Client: How can a small protein cover a mostly helical surface where oily and aromatic side chains lie among charged ones? My target is a bacterial DNA-binding helix-turn-helix protein.

Target sequence: MDQLTDVLVAISHPSRRAIIGKLAESGPTRFTDIAKQFDVALNAVTKHLKLLERAGLINREKQGREVLISFKAEPLREVAGWMHEYERFWNERLDQFERYFKEKKK

Starting 74-residue minibinder: SSEIERLIGEIFSGELPRKARKRVRRIVRKYADIMDPEDREIARQMLSKLDKIERAFKNAEEEVIKAIVAFLRQ

In silico complex, binder last:
């Protein structure tokens, strides 16, 4: 599974979107504080964070006994860039489609 | 966080396929009188593909996203 797929899978769930939104606002956050804030079981938070980490959207860093979770925006920027390139591709395809009919009508 | 919200909105808005669908429909309306059955089928296939893409992003679930990515990469 490639990076684009991993990112889209990671951000497809409302809870995961809420987690990265909070991390972006607050900066590095303790794992246990994430669980408390979202009122979900620790195993559910662990699953969410594994998917976010696989997508490259978070880092985990140990600080003593605590694990700090921080947000990384770069994979989202790459996906957004890919979406803009796909828009250009469709515009070109539709330009060709319309030109076909303009020539046919002559 | 504003940038992040904008990026997420761009990814899940469905605006790209929606704009493309509108343009396909405009082409069909403009050239309807010279479209043969094969031309109409091509337009129908474009509309179907774009509708699937739009719905998939708007109703994003893990398996649907995987299917869309596979579809978009063919």

Consultant: Burying oily groups is generally favorable, while buried charges need partners. Every structure and outcome here is a computational prediction, not a measurement. Each candidate is compared with the template, the best design so far. Edited residues are the binder's, and the partners they contact are the target's.

Client: What does Tyr31 to His do?

Consultant: It is predicted to be tolerated, with no real change, so the template stays. In helix 2, tyrosine lies against target Glu98, Phe101, Lys102 and Lys105. Histidine keeps only Phe101, suggesting that the other contacts add little.

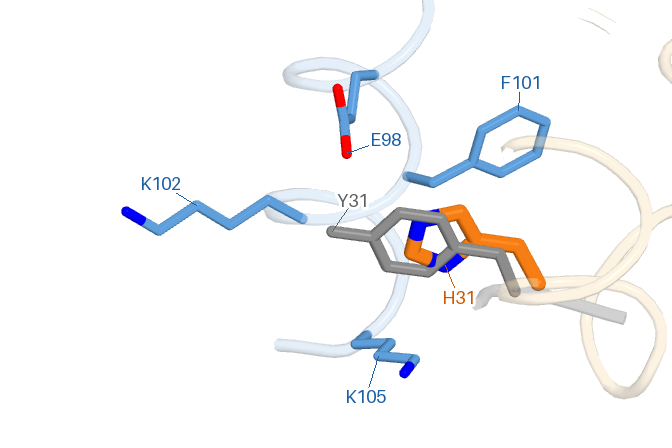
Tyr31 to His, old side chain gray and new orange, with target Glu98, Phe101, Lys102 and Lys105 in blue. These views use one predicted model apiece and draw its polar contacts as dashes; some don't hold up in repeat predictions, and the text doesn't count them.

Client: And Ile8 to Glu, Asp39 to Glu and Phe57 to Tyr?

Consultant: Together they are predicted to be damaging. Position 8 in helix 1 loosens against target Arg17, and position 57 in helix 3 leaves Leu8 and Met83, while Glu39 keeps the aspartate's partners. Added polarity at the two packing positions may be responsible.

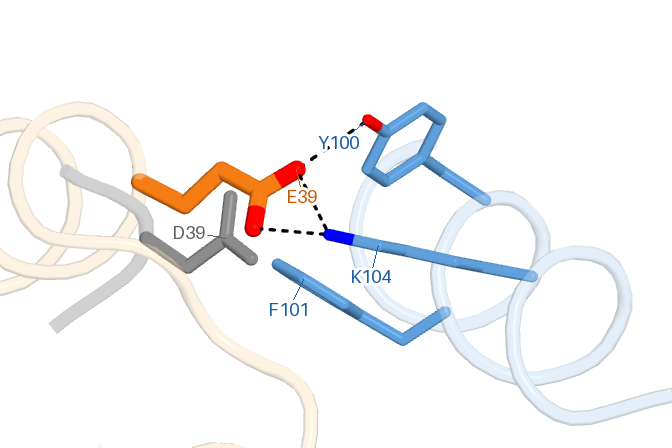
Asp39 to Glu beside target Tyr100, Phe101 and Lys104.

Client: Met46 to Gln alone?

Consultant: This is predicted to be severely damaging. The helix 3 methionine rests on target Arg93 and Phe97. An amide may suit that spot poorly, but the candidate cannot be placed reliably, so its contacts are unknown.

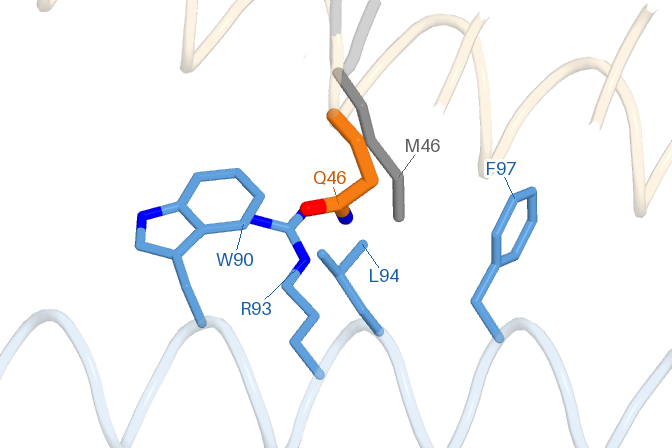
Met46 to Gln, overlaid on the template's pose, with target Trp90, Arg93, Leu94 and Phe97.

Client: What about Ala20 to Leu, Arg23 to Lys and Leu72 to Met?

Consultant: The set is predicted to be advantageous and becomes the template. In helix 2, alanine only grazes target Leu94, whereas leucine reaches Trp90. Lys23 keeps the Asp95 salt bridge, loses the one to Glu98 and hydrogen-bonds to Asn91. Met72 in helix 4 retains Trp82 and Tyr86. No edit can be credited alone.

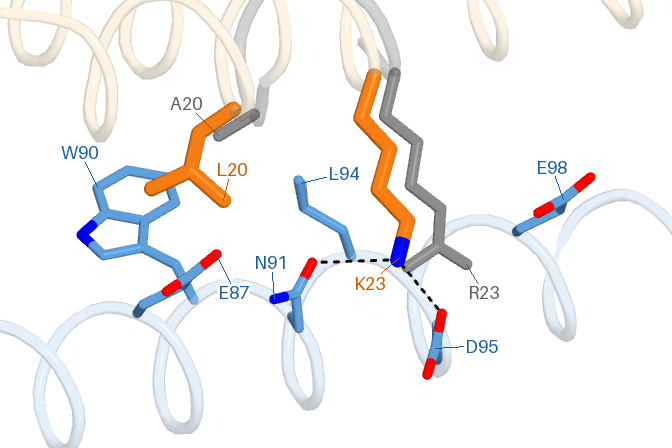
Arg23 to Lys and Ala20 to Leu near target Trp90, Asn91, Leu94 and Asp95.

Client: Lys23 to Val?

Consultant: That edit is predicted to be damaging. Valine still meets target Leu94 but cannot bond with Asn91 or Asp95, so a long, positive side chain seems preferable.

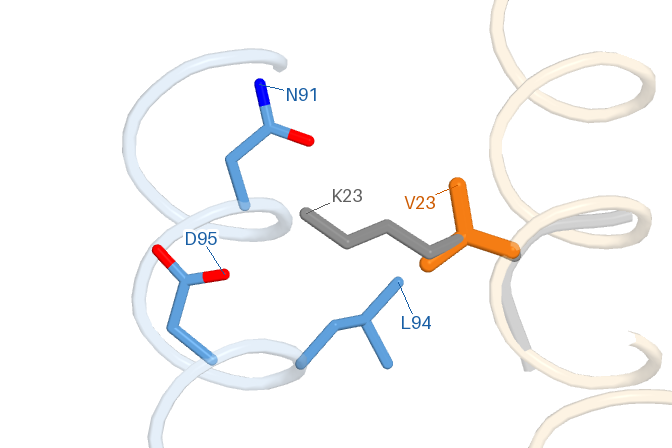
Lys23 to Val with target Asn91, Leu94 and Asp95.

Client: How do Leu20 to Ile, Leu50 to Val and Ile53 to Tyr fare?

Consultant: They are predicted to be damaging. Positions 20 and 50 still touch target Trp90, and position 53 in helix 3 goes from brushing Tyr86 to lying against Met83. Binder Glu10 loses its hydrogen bond to His84, but the contacts offer no clear explanation.

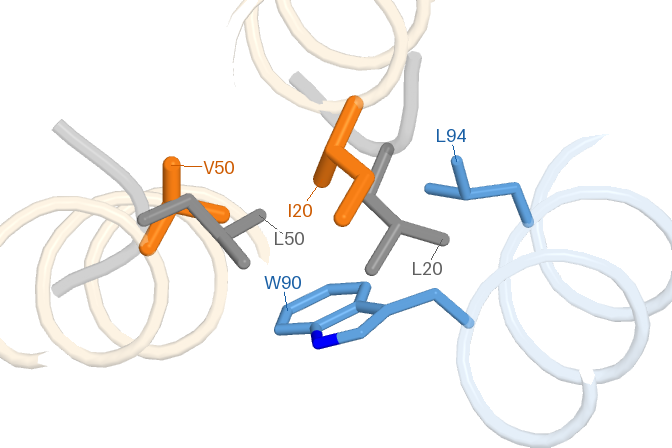
Leu20 to Ile and Leu50 to Val by target Trp90 and Leu94, with the old binder overlaid on the new pose.

Client: Leu16 to Met?

Consultant: Predicted to be strongly advantageous, this edit enters the template. The helix 2 residue trades target Met83 for Tyr86 while keeping Glu87, and binder Met72 gains a backbone hydrogen bond to Tyr86. Unbranched, flexible methionine may fit better beside that ring.

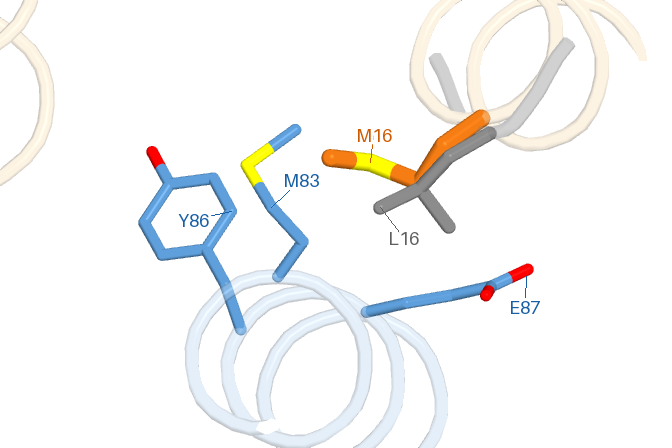
Leu16 to Met among target Met83, Tyr86 and Glu87.

Client: Ile42 to Lys, Leu50 to Phe and Met72 to Ile?

Consultant: This candidate is predicted to be very damaging. Position 42 in helix 3 lets go of target Phe97. Ile72 keeps its aromatic neighbors but lacks the backbone bond to Tyr86, and Phe50 stays on Trp90. Either loss could matter.

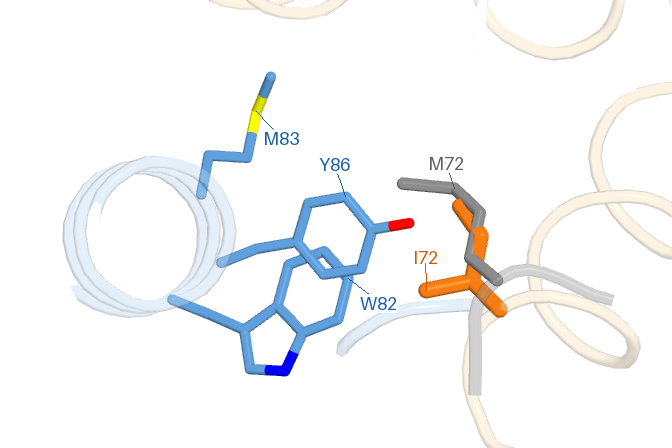
Met72 to Ile with target Trp82, Met83 and Tyr86.

Client: What of Glu5 to Met, Ile34 to Val and Ala60 to Gln?

Consultant: These are predicted to be advantageous, and all are carried forward. In helix 1, previously unengaged position 5 now skims target Arg17 and Gly21. In the loops, position 60 swaps a faint touch on Ser12 for a hydrogen bond to Arg17, and Val34 preserves isoleucine's contacts. Binder Lys30 and Asp33 also engage Lys105, so the benefit may be shared.

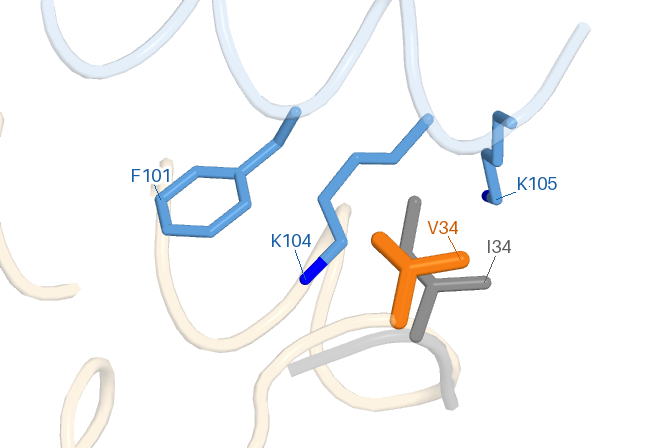
Ile34 to Val beside target Phe101, Lys104 and Lys105.

Client: Leu20 to Phe, Ile27 to Thr and Ile42 to Thr?

Consultant: The combination is predicted to be highly damaging. Phe20 extends beyond target Trp90 to Glu87, Asn91 and Leu94, but Thr27 in helix 2 loses Leu94 and Phe101, and Thr42 hardly reaches Phe97. Small, polar threonines probably cover this oily stretch poorly.

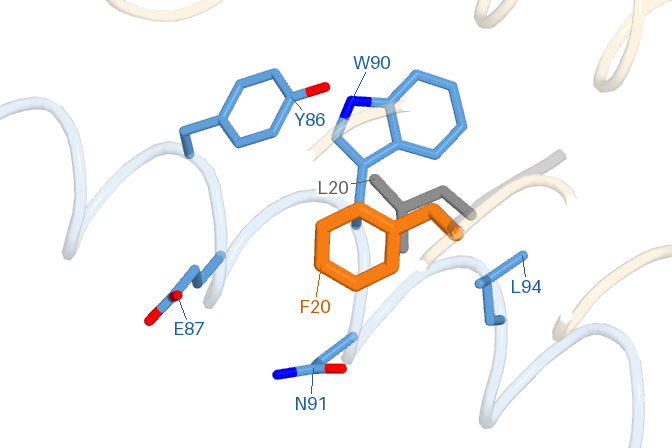
Leu20 to Phe amid target Glu87, Trp90, Asn91 and Leu94.

Client: Ile11 to Pro, Ile65 to Met and Arg73 to Gln?

Consultant: As a group, they are predicted to be damaging. Position 11 shifts from target Met83 to Leu8, and proline may distort helix 1. In helix 4, Met65 keeps Leu8 and Val9, while neutral Gln73 forfeits the Asp2 salt bridge.

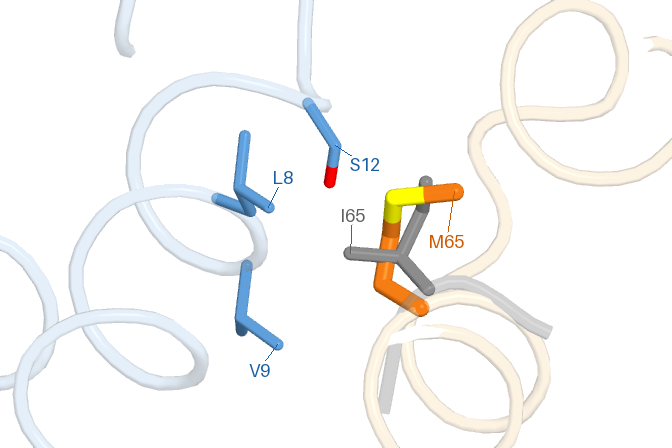
Ile65 to Met near target Leu8, Val9 and Ser12.

Client: How about Glu3 to Pro, Ile4 to Leu and Ile11 to Leu?

Consultant: These helix 1 edits are predicted to be severely damaging. Position 3 loses its salt bridge to target Arg77, Leu4 exchanges Phe71 for Arg77, and Leu11 remains on Met83. Binder Leu7 also leaves Leu76, so the helix may sit less well.

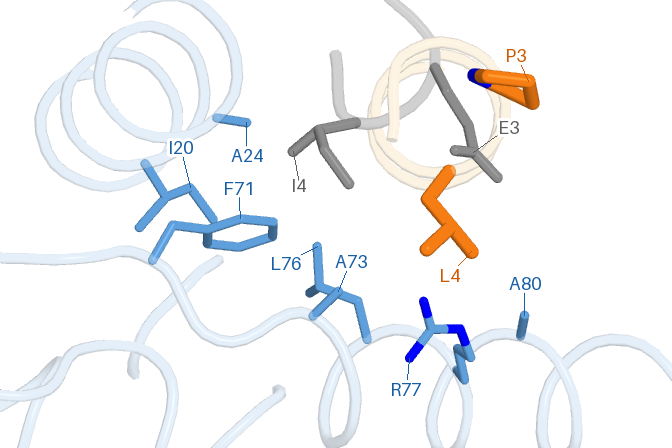
Ile4 to Leu and Glu3 to Pro with target Phe71, Leu76 and Arg77.

Client: Ser1 to Pro, Ile27 to Thr and Lys49 to Phe?

Consultant: That set is predicted to be very damaging. Pro1 keeps target Glu25, position 49 in helix 3 loses its light touch on Tyr86 and Trp90, and Thr27 again gives up Leu94 and Phe101. The repetition casts suspicion on threonine without isolating it.

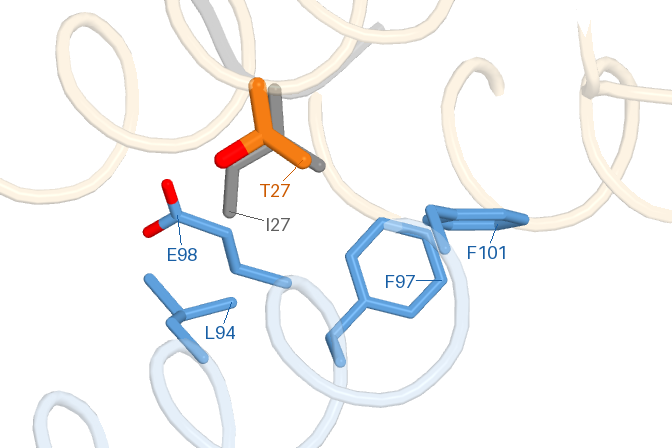
Ile27 to Thr facing target Leu94, Phe97, Glu98 and Phe101.

Client: Met16 to Arg, Met35 to Phe and Glu62 to Leu?

Consultant: They are predicted to be strongly damaging. Arg16 forms a salt bridge with target Glu87 but leaves Tyr86, and binder Lys19 loses its own Glu87 bridge. Loop residue Phe35 adds Phe97, and Leu62 in helix 4 adds Ser12. A charge at position 16 may cost more than these additions return.

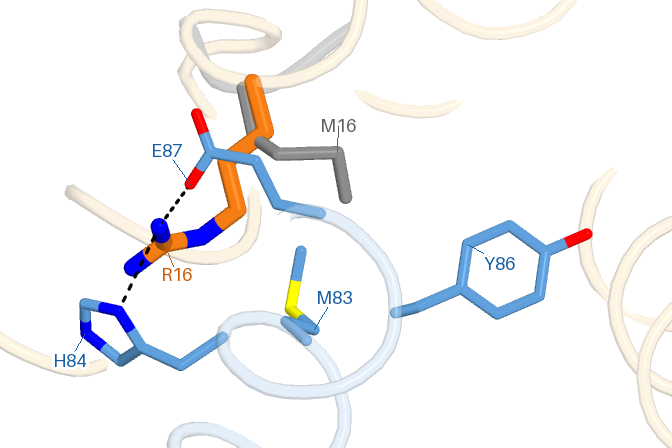
Met16 to Arg among target Met83, His84, Tyr86 and Glu87.

Client: And Glu3 to Asp, Leu7 to Gln and Gln60 to Phe?

Consultant: This trio is predicted to be damaging. Shorter Asp3 misses target Arg77, polar Gln7 in helix 1 leaves Leu76, and Phe60 rests on Ser12 without the Arg17 hydrogen bond. Each could contribute.

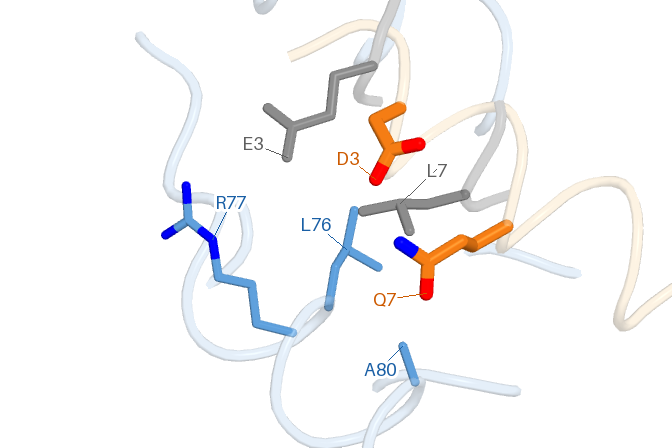
Leu7 to Gln and Glu3 to Asp near target Leu76, Arg77 and Ala80.

Client: Gln60 to Tyr?

Consultant: Even alone, it is predicted to be highly damaging. Tyrosine lies against target Ser12 and Arg17, but that apparently cannot replace glutamine's hydrogen bond to Arg17.

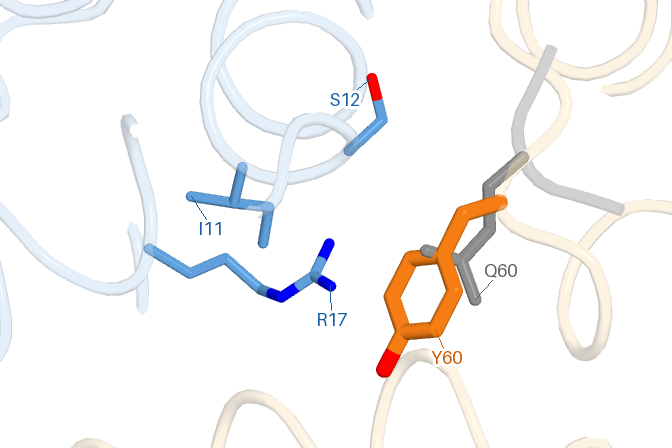
Gln60 to Tyr beside target Ile11, Ser12 and Arg17.

Client: Ile53 to Ser?

Consultant: The edit is predicted to be severely damaging. In this template, isoleucine sits against target Tyr86, whereas serine finds no lasting partner. Several distant contacts also disappear, so isoleucine may help support the binder's shape.

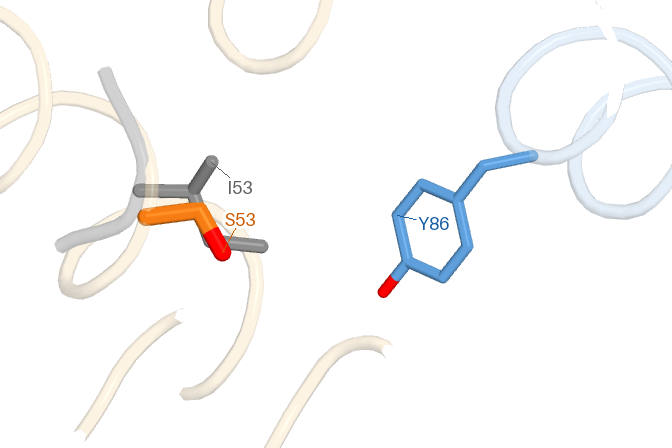
Ile53 to Ser with target Tyr86.

Client: Which design is best overall?

Consultant: The template carrying Glu5 to Met, Leu16 to Met, Ala20 to Leu, Arg23 to Lys, Ile34 to Val, Ala60 to Gln and Leu72 to Met. It is predicted to be far better than the start, with a confidently modelled interface.

Its sequence: SSEIMRLIGEIFSGEMPRKLRKKVRRIVRKYADVMDPEDREIARQMLSKLDKIERAFKNQEEEVIKAIVAFMRQ

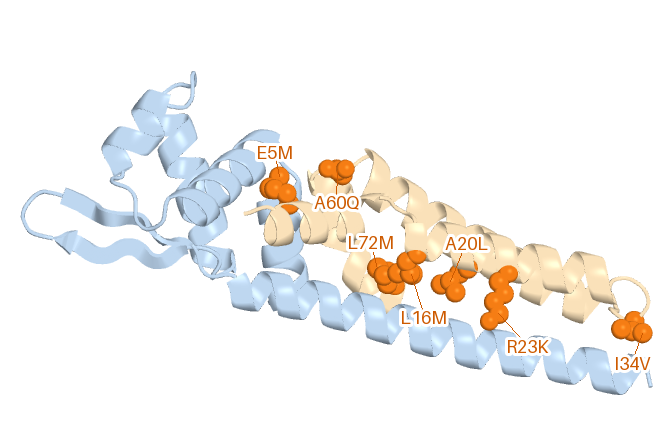
The final complex, target pale blue and binder pale orange, with side chains that differ from the start as orange spheres.

Client: What does this target want from a binder?

Consultant: The predictions favor nonpolar cover along target Tyr86, Trp90, Leu94, Phe97 and Phe101. Single edits support flexible methionine at binder positions 16 and 46, and isoleucine at 53. Evidence for binder Leu20, Ile27 and Ile42, and for Phe57 against target Leu8 and Met83, comes only from grouped edits.

They also favor polar side chains that reach specific partners: binder Lys23 for target Asn91 and Asp95, Gln60 for Arg17 and, less certainly, Glu3 for Arg77 and Arg73 for Asp2. Binder position 31 accepts a smaller ring.

They disfavor polar replacements at the oily contacts, aromatic rings at position 60, valine at 23 and possibly proline in helix 1. Extra contacts at one position do not assure better predicted binding when established ones are lost.